Nanobody variants against an F5/8 type C domain-containing protein from Eumalacostraca

Target sequence: MLSISMMTSLIPSSECRVSSVLQRNVKEVGKQFMFDNNPSTCWNSDQGSPQWVAFKWTEKVIPISILATFQREFLLLQGGFCGGRDTAIQVWNDDTEKWAELCPWYLEDSGSEQQLLLPAGVLTSRLRLFFPSSTDFFGRIIMYKLEVSGSKS

Starting nanobody, numbered sequentially along the chain: EVQLVESGGGVVQPGGSLRLSCAASGFTAEKYNFYWYRQAAGIERELIASILPTDFQSHVDSVKGRFTISRDNSENTMYLQMNSLRAEDTGLYYCAALPADSGLDPGDLPKYWGQGTLVTVSS

A model of the two together, with the target as the first chain:
Amino acid sequence: MLSISMMTSLIPSSECRVSSVLQRNVKEVGKQFMFDNNPSTCWNSDQGSPQWVAFKWTEKVIPISILATFQREFLLLQGGFCGGRDTAIQVWNDDTEKWAELCPWYLEDSGSEQQLLLPAGVLTSRLRLFFPSSTDFFGRIIMYKLEVSGSKS
Amino acid sequence: EVQLVESGGGVVQPGGSLRLSCAASGFTAEKYNFYWYRQAAGIERELIASILPTDFQSHVDSVKGRFTISRDNSENTMYLQMNSLRAEDTGLYYCAALPADSGLDPGDLPKYWGQGTLVTVSS
């Protein structure tokens, strides 16, 4: 039987886009800082809702799991910068040419690494983490690490 | 006992249509992912279509717009409608199933399989 070690990162073959970057400061807090394997660098979204991270592949892939690390709260009695309980994983539906909800992600408001296993065998060329809300009052998302793993079709 | 039985294969000319059926028994179809795989001579089985309990469908690009996976839970039956068939679609077509709450590692195959039905596209 194959183990989890047979999965591969889908990030290197992807084109990534994000909904916003804090004050458009891509050099300090842009999307690339989710993928540099550096726990001191991160993507900061701007204020507002919704926020999202989207991936596109030139050939369809089979996503299997998502792993992410968000910024925890700085002050007691305040939320962190994590997706809200209404966070969803979306995939592009070729037939309707629209985003379709694949599954929910019930995130904890925590700085710990969190993993989601996706429904098996879904072929897609576009996948999106969709954050209709944030644990931050102003709607911000801060993510230190994002990994999307799976297989090529 | 869990069983999947395919039917509907045959010989068809290029541009023709076939509808494959996969009758399921021994489980509740609403709780399973269903898949169609195909295998041409001398190559590995390839996943070509999937359908989730929510009826979300996906297809490999080579069959997009020509093949449609569907299912009828009241009949415990899954279908593959194949239109605009091409010579390269020739092969054995397998129905497969996996409980929706299971994972499928890269390179692993679904848990349950039918025996396959042959589709030949030739003039």

All structures and effects described here were computed, and none was confirmed by experiment.

1. The paired changes p.Gly103Lys and p.Leu104Gly, in the binder's CDR3, were predicted to improve binding over the starting design. Leu104 had rested against target Ala120, whereas Gly104 only grazed target Leu117, and position 103 had no consistent contact before or after. Glycine may have let the loop settle more comfortably, but neither change could be credited alone. This mutant became the template, the design on which further changes were made.

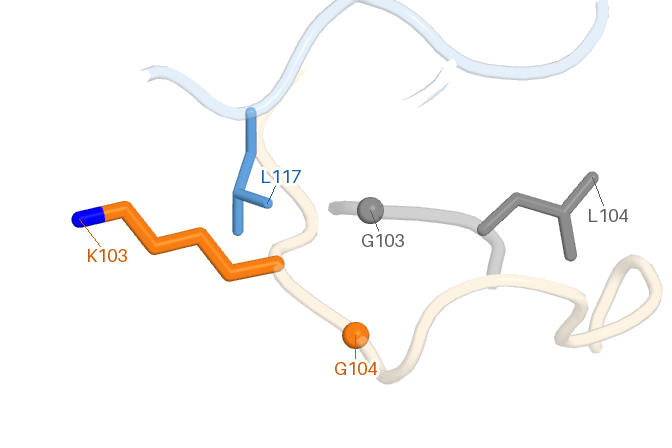
The p.Gly103Lys and p.Leu104Gly changes near target Leu117, with the old binder overlaid on the new pose, old side chains in gray, new in orange and target residues in blue. Dashes in these pictures mark polar contacts in a single prediction; the description keeps to bonds found in a majority of the models.

2. With p.Ser50Tyr in CDR2, predicted affinity decreased sharply. Ser50 had formed a hydrogen bond to the backbone of target Gly121, and the mutant could not be placed reliably on the target. A serine that reached the target's main chain probably left too little room for an aromatic ring.

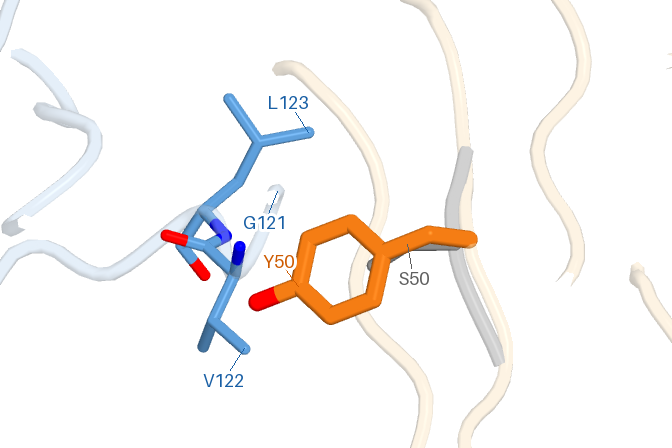
The p.Ser50Tyr change, overlaid on the template's pose, with target Gly121, Val122 and Leu123.

3. The CDR1 change p.Tyr35Asp was expected to reduce affinity greatly. Tyr35 had lain against target Ala120 and Gly121 while hydrogen bonding to the Ala120 backbone. No dependable binding arrangement emerged with aspartate, which is much shorter and, when charged, cannot donate a hydrogen bond as the tyrosine hydroxyl can.

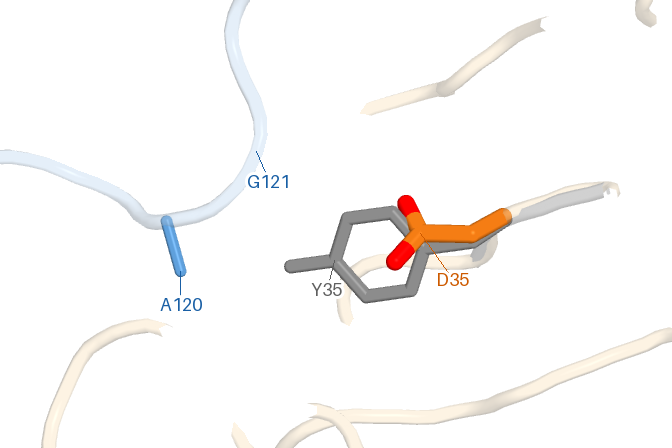
The p.Tyr35Asp change, overlaid on the template's pose, with target Ala120 and Gly121.

4. At the same position, p.Tyr35Met came out far behind in the prediction. Met35 still touched target Gly121 but lost both the packing and the hydrogen bond at target Ala120. Binder Asn33 picked up a bond to the Ala120 backbone, yet this apparently could not replace what the tyrosine had supplied.

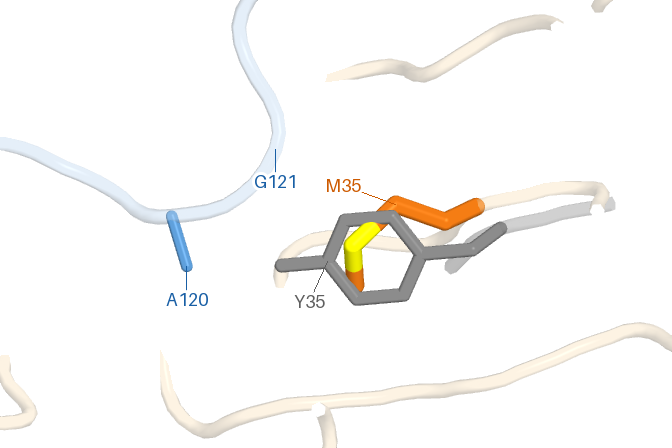
The p.Tyr35Met change beside target Ala120 and Gly121.

5. Combining p.Tyr35Glu in CDR1 with p.Pro106Trp in CDR3 was predicted to impair binding severely. In the template, Tyr35 held target Ala120 and Gly121, and Pro106 sat against target Met7 and Ile64. The mutant's position on the target was uncertain. Losing the tyrosine may have been enough to explain the result, so the effect of the bulky tryptophan remained unknown.

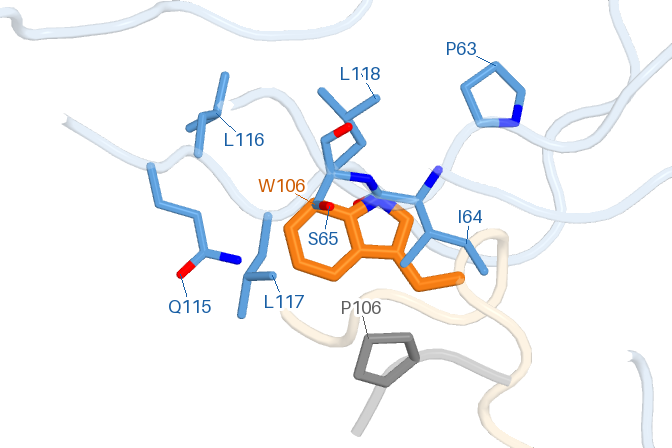
The p.Pro106Trp change, overlaid on the template's pose, with target Pro63 to Ser65 and Gln115 to Leu118.

6. Predicted affinity decreased steeply when p.Ser50Asn and p.Phe56Val were made together in CDR2. Ser50 had bonded to target Gly121, and the Phe56 ring had covered target Val91, Asn93 and Ala100. No trustworthy complex was obtained. Asparagine may have crowded the first site and valine may have been too small to span the second, but their effects could not be separated.

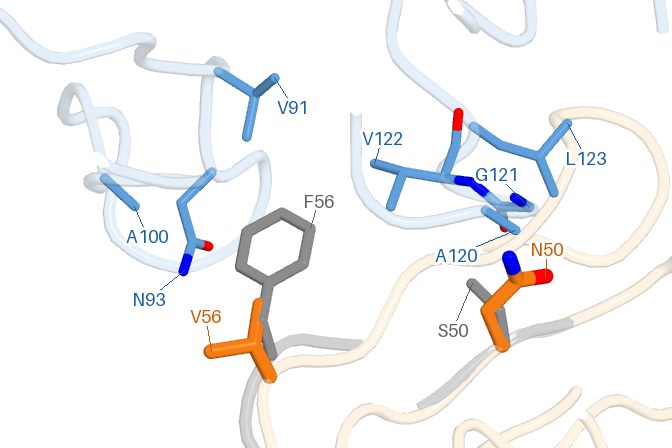
The p.Ser50Asn and p.Phe56Val changes, overlaid on the template's pose, with target Val91, Asn93, Ala100 and Ala120 to Leu123.

7. The CDR2 mutant p.Leu52Asp fell far behind the template in the prediction. Leu52 had nestled against target Pro119 and Val122, both nonpolar, and the mutant found no well-defined placement. Burying a carboxylate there would probably have cost it its surrounding water without offering a polar partner in return.

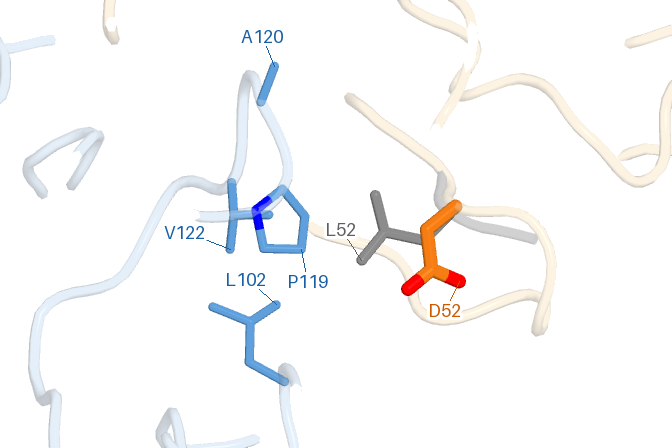
The p.Leu52Asp change, overlaid on the template's pose, with target Leu102, Pro119, Ala120 and Val122.

8. Replacing the same leucine with methionine, p.Leu52Met, was expected to reduce affinity markedly. The contacts with target Pro119 and Val122 gave way to an uncertain binding geometry. Because methionine is also nonpolar, but unbranched and more flexible, the result suggested that this site depended on shape as well as hydrophobicity.

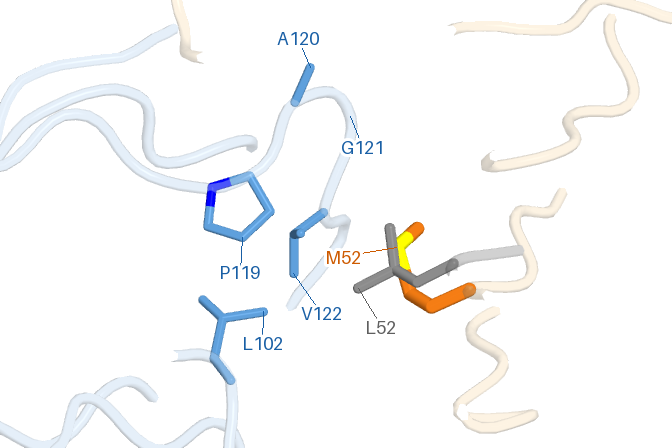
The p.Leu52Met change with target Leu102 and Pro119 to Val122.

9. Together, p.Ser58Glu in CDR2 and p.Gly104Asp in CDR3 were predicted to impair binding heavily. Ser58 had touched target Leu123 and hydrogen bonded to its backbone, while Gly104 had only brushed target Leu117. The mutant could not be positioned with confidence. Glutamate was plausibly too long to reproduce the serine's bond, and aspartate may have restricted CDR3, so either could have contributed.

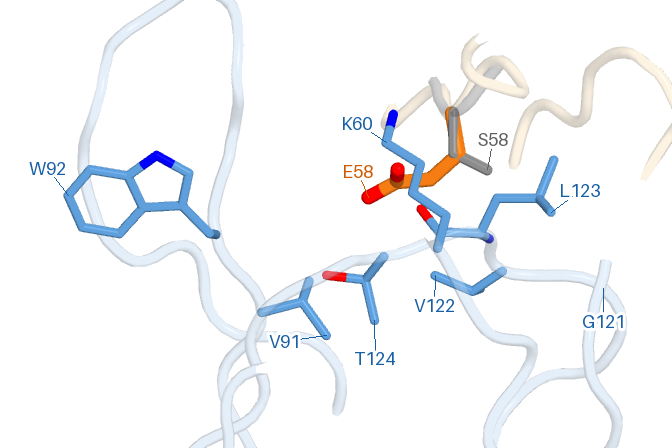
The p.Ser58Glu change, overlaid on the template's pose, with target Lys60, Val91, Trp92 and Gly121 to Thr124.

10. For p.Leu52Ile in CDR2, predicted affinity decreased, though less than with aspartate or methionine. Where leucine had packed against target Pro119 and Val122, isoleucine made only glancing contact with these residues and with target Leu102. Binder Phe56 gained contact with Val122 without making up the difference. Moving the branch closer to the backbone seemed to loosen the fit, even at the same side-chain volume.

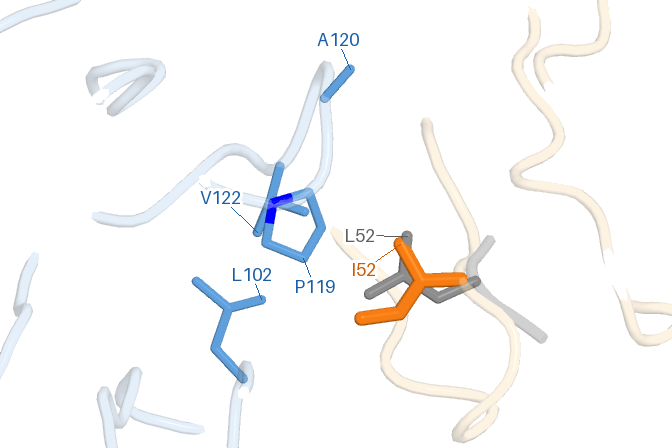
The p.Leu52Ile change with target Leu102, Pro119, Ala120 and Val122.

11. The CDR2 pair p.Phe56Tyr and p.Ser58Phe came out far behind in the prediction. The template had set Phe56 against target Val91, Asn93 and Ala100, and Ser58 against target Leu123, but the mutant gave no reliable complex. Phenylalanine at 58 added bulk and removed a bonding hydroxyl, a likely source of trouble. Whether tyrosine alone would have been tolerated at 56 was left open.

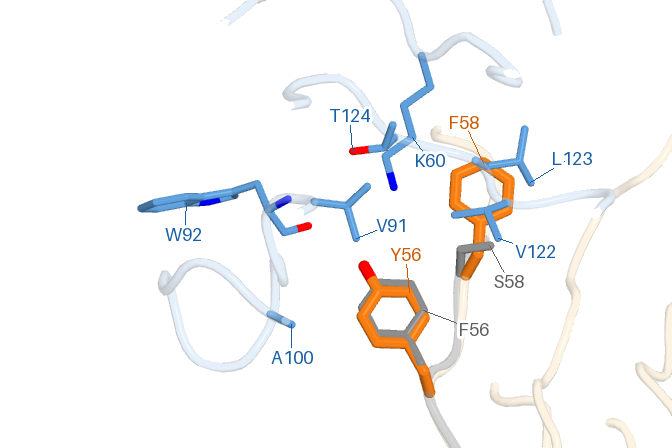
The p.Phe56Tyr and p.Ser58Phe changes, overlaid on the template's pose, with target Lys60, Val91, Trp92, Ala100 and Val122 to Thr124.

12. In CDR1, p.Tyr35Leu was expected to reduce affinity by a wide margin. Leu35 scarcely reached target Gly121 and lost the tyrosine's hold on target Ala120. Elsewhere in the binder, Asn33 bonded to the Ala120 backbone, Leu98 met Ala120 and Val60 met target Leu123, but these gains did not compensate. As with methionine, a nonpolar side chain seemed a poor substitute for a ring bearing a hydroxyl.

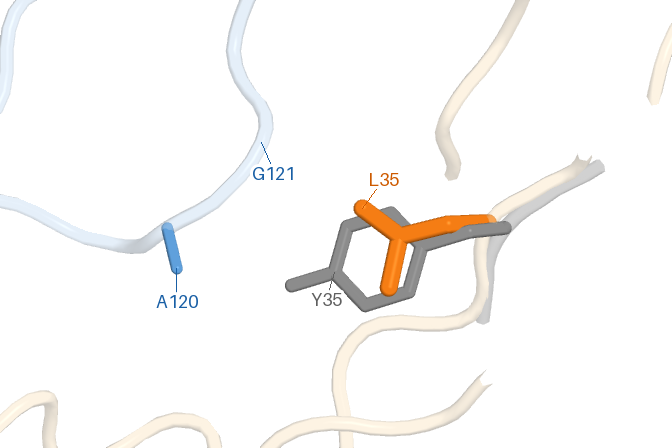
The p.Tyr35Leu change beside target Ala120 and Gly121.

13. With p.Pro53Val in CDR2, predicted affinity increased. Neither proline nor valine made lasting contact with the target, so the contacts did not explain the gain. One possibility was that releasing proline's backbone constraint helped the loop present Leu52 and Phe56. The change was carried into the template.

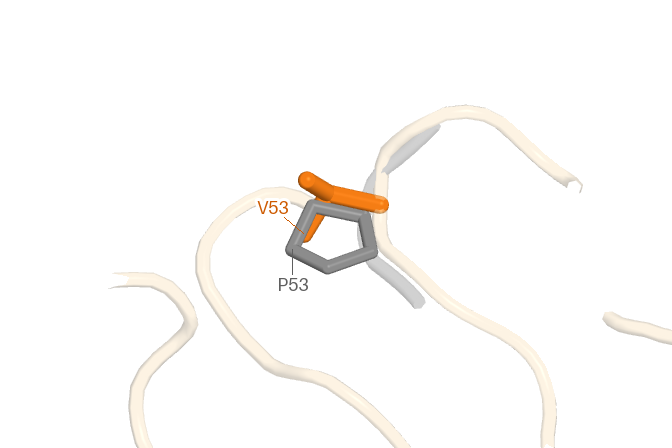
The p.Pro53Val change, with no target residue near enough to be drawn.

14. The CDR2 change p.Ser50Leu was predicted to impair binding greatly. Leucine's side chain could not supply the serine's hydrogen bond to target Gly121, and no convincing placement was found. Like tyrosine and asparagine before it, leucine was larger than serine, consistent with a tight site suited to a small polar group.

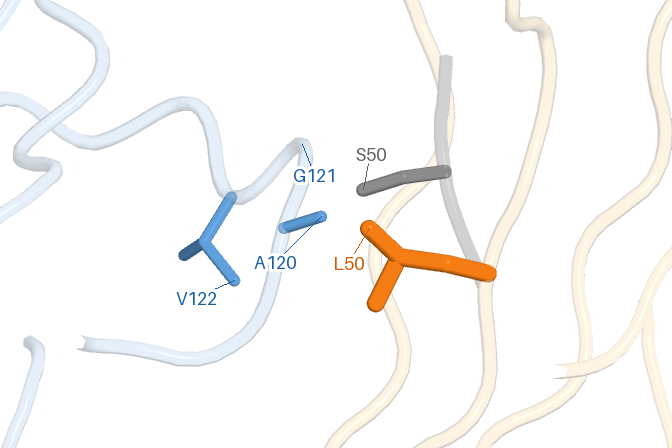
The p.Ser50Leu change with target Ala120, Gly121 and Val122.

15. The CDR3 mutant p.Lys111Ile came out ahead in the prediction. Lys111 had no persistent partner on the target, whereas Ile111 lightly touched target Leu2, and binder framework residue Leu47 gained contact with target Ile62. A nonpolar residue may have suited the target's hydrophobic N-terminus better than a charged one, although so faint a contact was weak evidence. This mutant became the template.

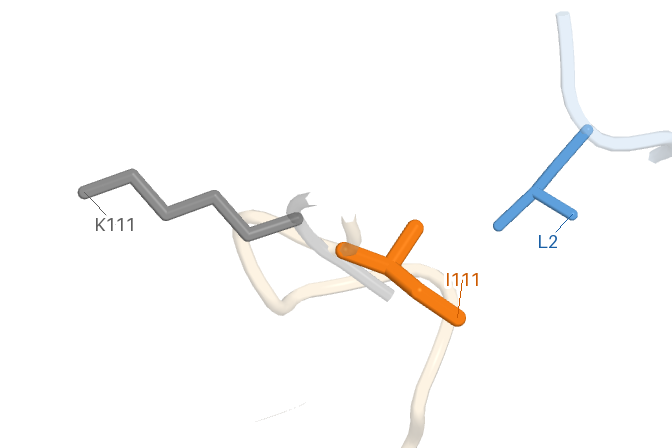
The p.Lys111Ile change near target Leu2.

16. After p.Ser102Asp in CDR3, predicted affinity decreased drastically. Ser102 had shared a backbone-to-backbone hydrogen bond with target Ala120, which Asp102 merely skimmed. Although that bond did not involve the side chain, a larger, charged group could have shifted the loop enough to break it.

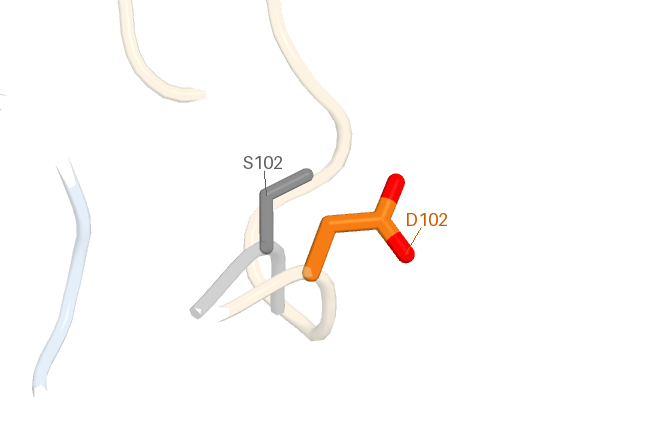
The p.Ser102Asp change, shown without target residues because none lay close enough to be drawn.

17. The neighbouring CDR3 changes p.Gly104Ser and p.Asp105Glu were expected to reduce affinity. In this template, Gly104 made a main-chain hydrogen bond with target Leu118 and Asp105 leaned on target Ile64, but their replacements only grazed target Leu117. The binder also lost the bond from Ser102 to target Ala120, along with the packing of Lys103 on target Leu118 and Val60 on target Leu123. These wider losses suggested a displaced loop, though neither change could be singled out.

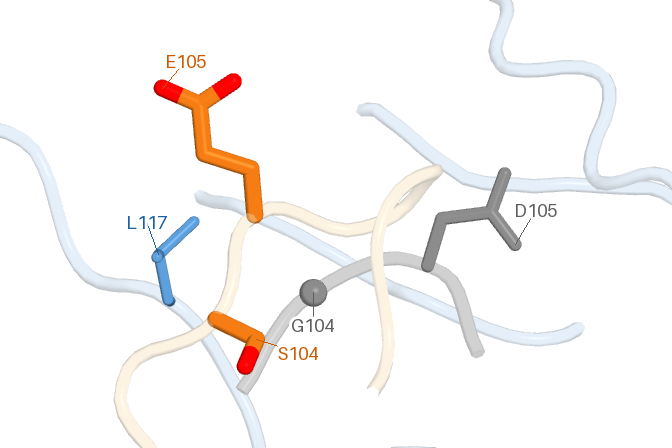
The p.Gly104Ser and p.Asp105Glu changes near target Leu117, with the old binder overlaid on the new pose.

18. In CDR2, p.Ser58Trp was predicted to impair binding severely. The serine had packed against target Leu123 and bonded to its backbone, while the tryptophan mutant had no clear position on the target. As with glutamate and phenylalanine here, the likeliest reading was that a large side chain did not fit so near the target's main chain.

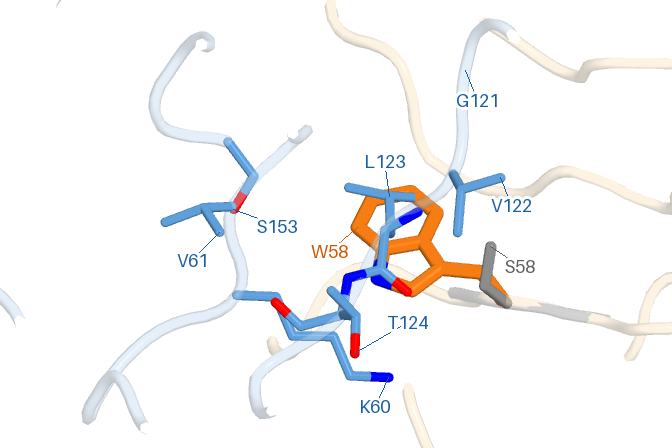
The p.Ser58Trp change, overlaid on the template's pose, with target Lys60, Val61, Gly121 to Thr124 and Ser153.

The best design overall was mutant 15, which carried p.Pro53Val, p.Gly103Lys, p.Leu104Gly and p.Lys111Ile. It came out far ahead of the starting nanobody in the prediction, and its interface was modelled with confidence.

Its sequence: EVQLVESGGGVVQPGGSLRLSCAASGFTAEKYNFYWYRQAAGIERELIASILVTDFQSHVDSVKGRFTISRDNSENTMYLQMNSLRAEDTGLYYCAALPADSKGDPGDLPIYWGQGTLVTVSS

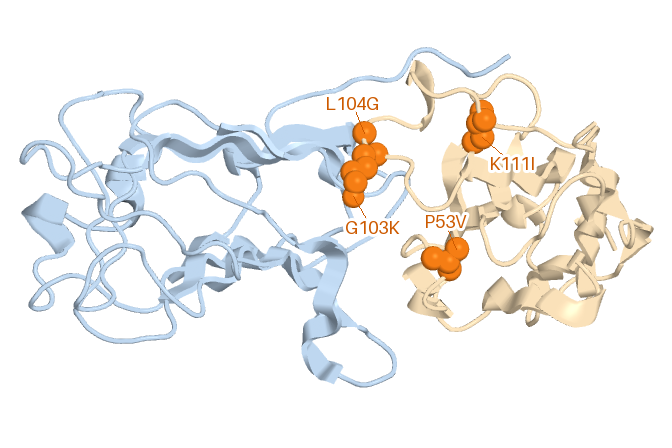
The whole final complex, with the target in pale blue, the binder in pale orange and the side chains that differ from the start as orange spheres.

The predictions favored a binder that gripped the target loop from Leu118 to Leu123 through hydrogen bonds to its backbone and closely fitted packing. On the binder, this meant tyrosine at 35 for target Ala120 and Gly121, small hydroxyl-bearing serines at 50 and 58 for target Gly121 and Leu123, and leucine at 52 against target Val122. Binder Phe56 covered the adjoining strand surface, although it was never changed alone. The framework added untested contacts, including Leu47 against target Ile62, Gly121 and Leu123, and a salt bridge from Lys64 to target Asp94.

In CDR3, the predictions favored Ser102 and Gly104, whose backbones bonded to the same target loop, with Lys103 and Asp105 packing alongside. Valine at 53 and isoleucine at 111 were also preferred despite little or no direct contact. The changes to avoid, by these predictions, were larger residues at 50 or 58, acidic residues at 35, 52 or 102, and even the nonpolar substitutes tried for Tyr35 and Leu52.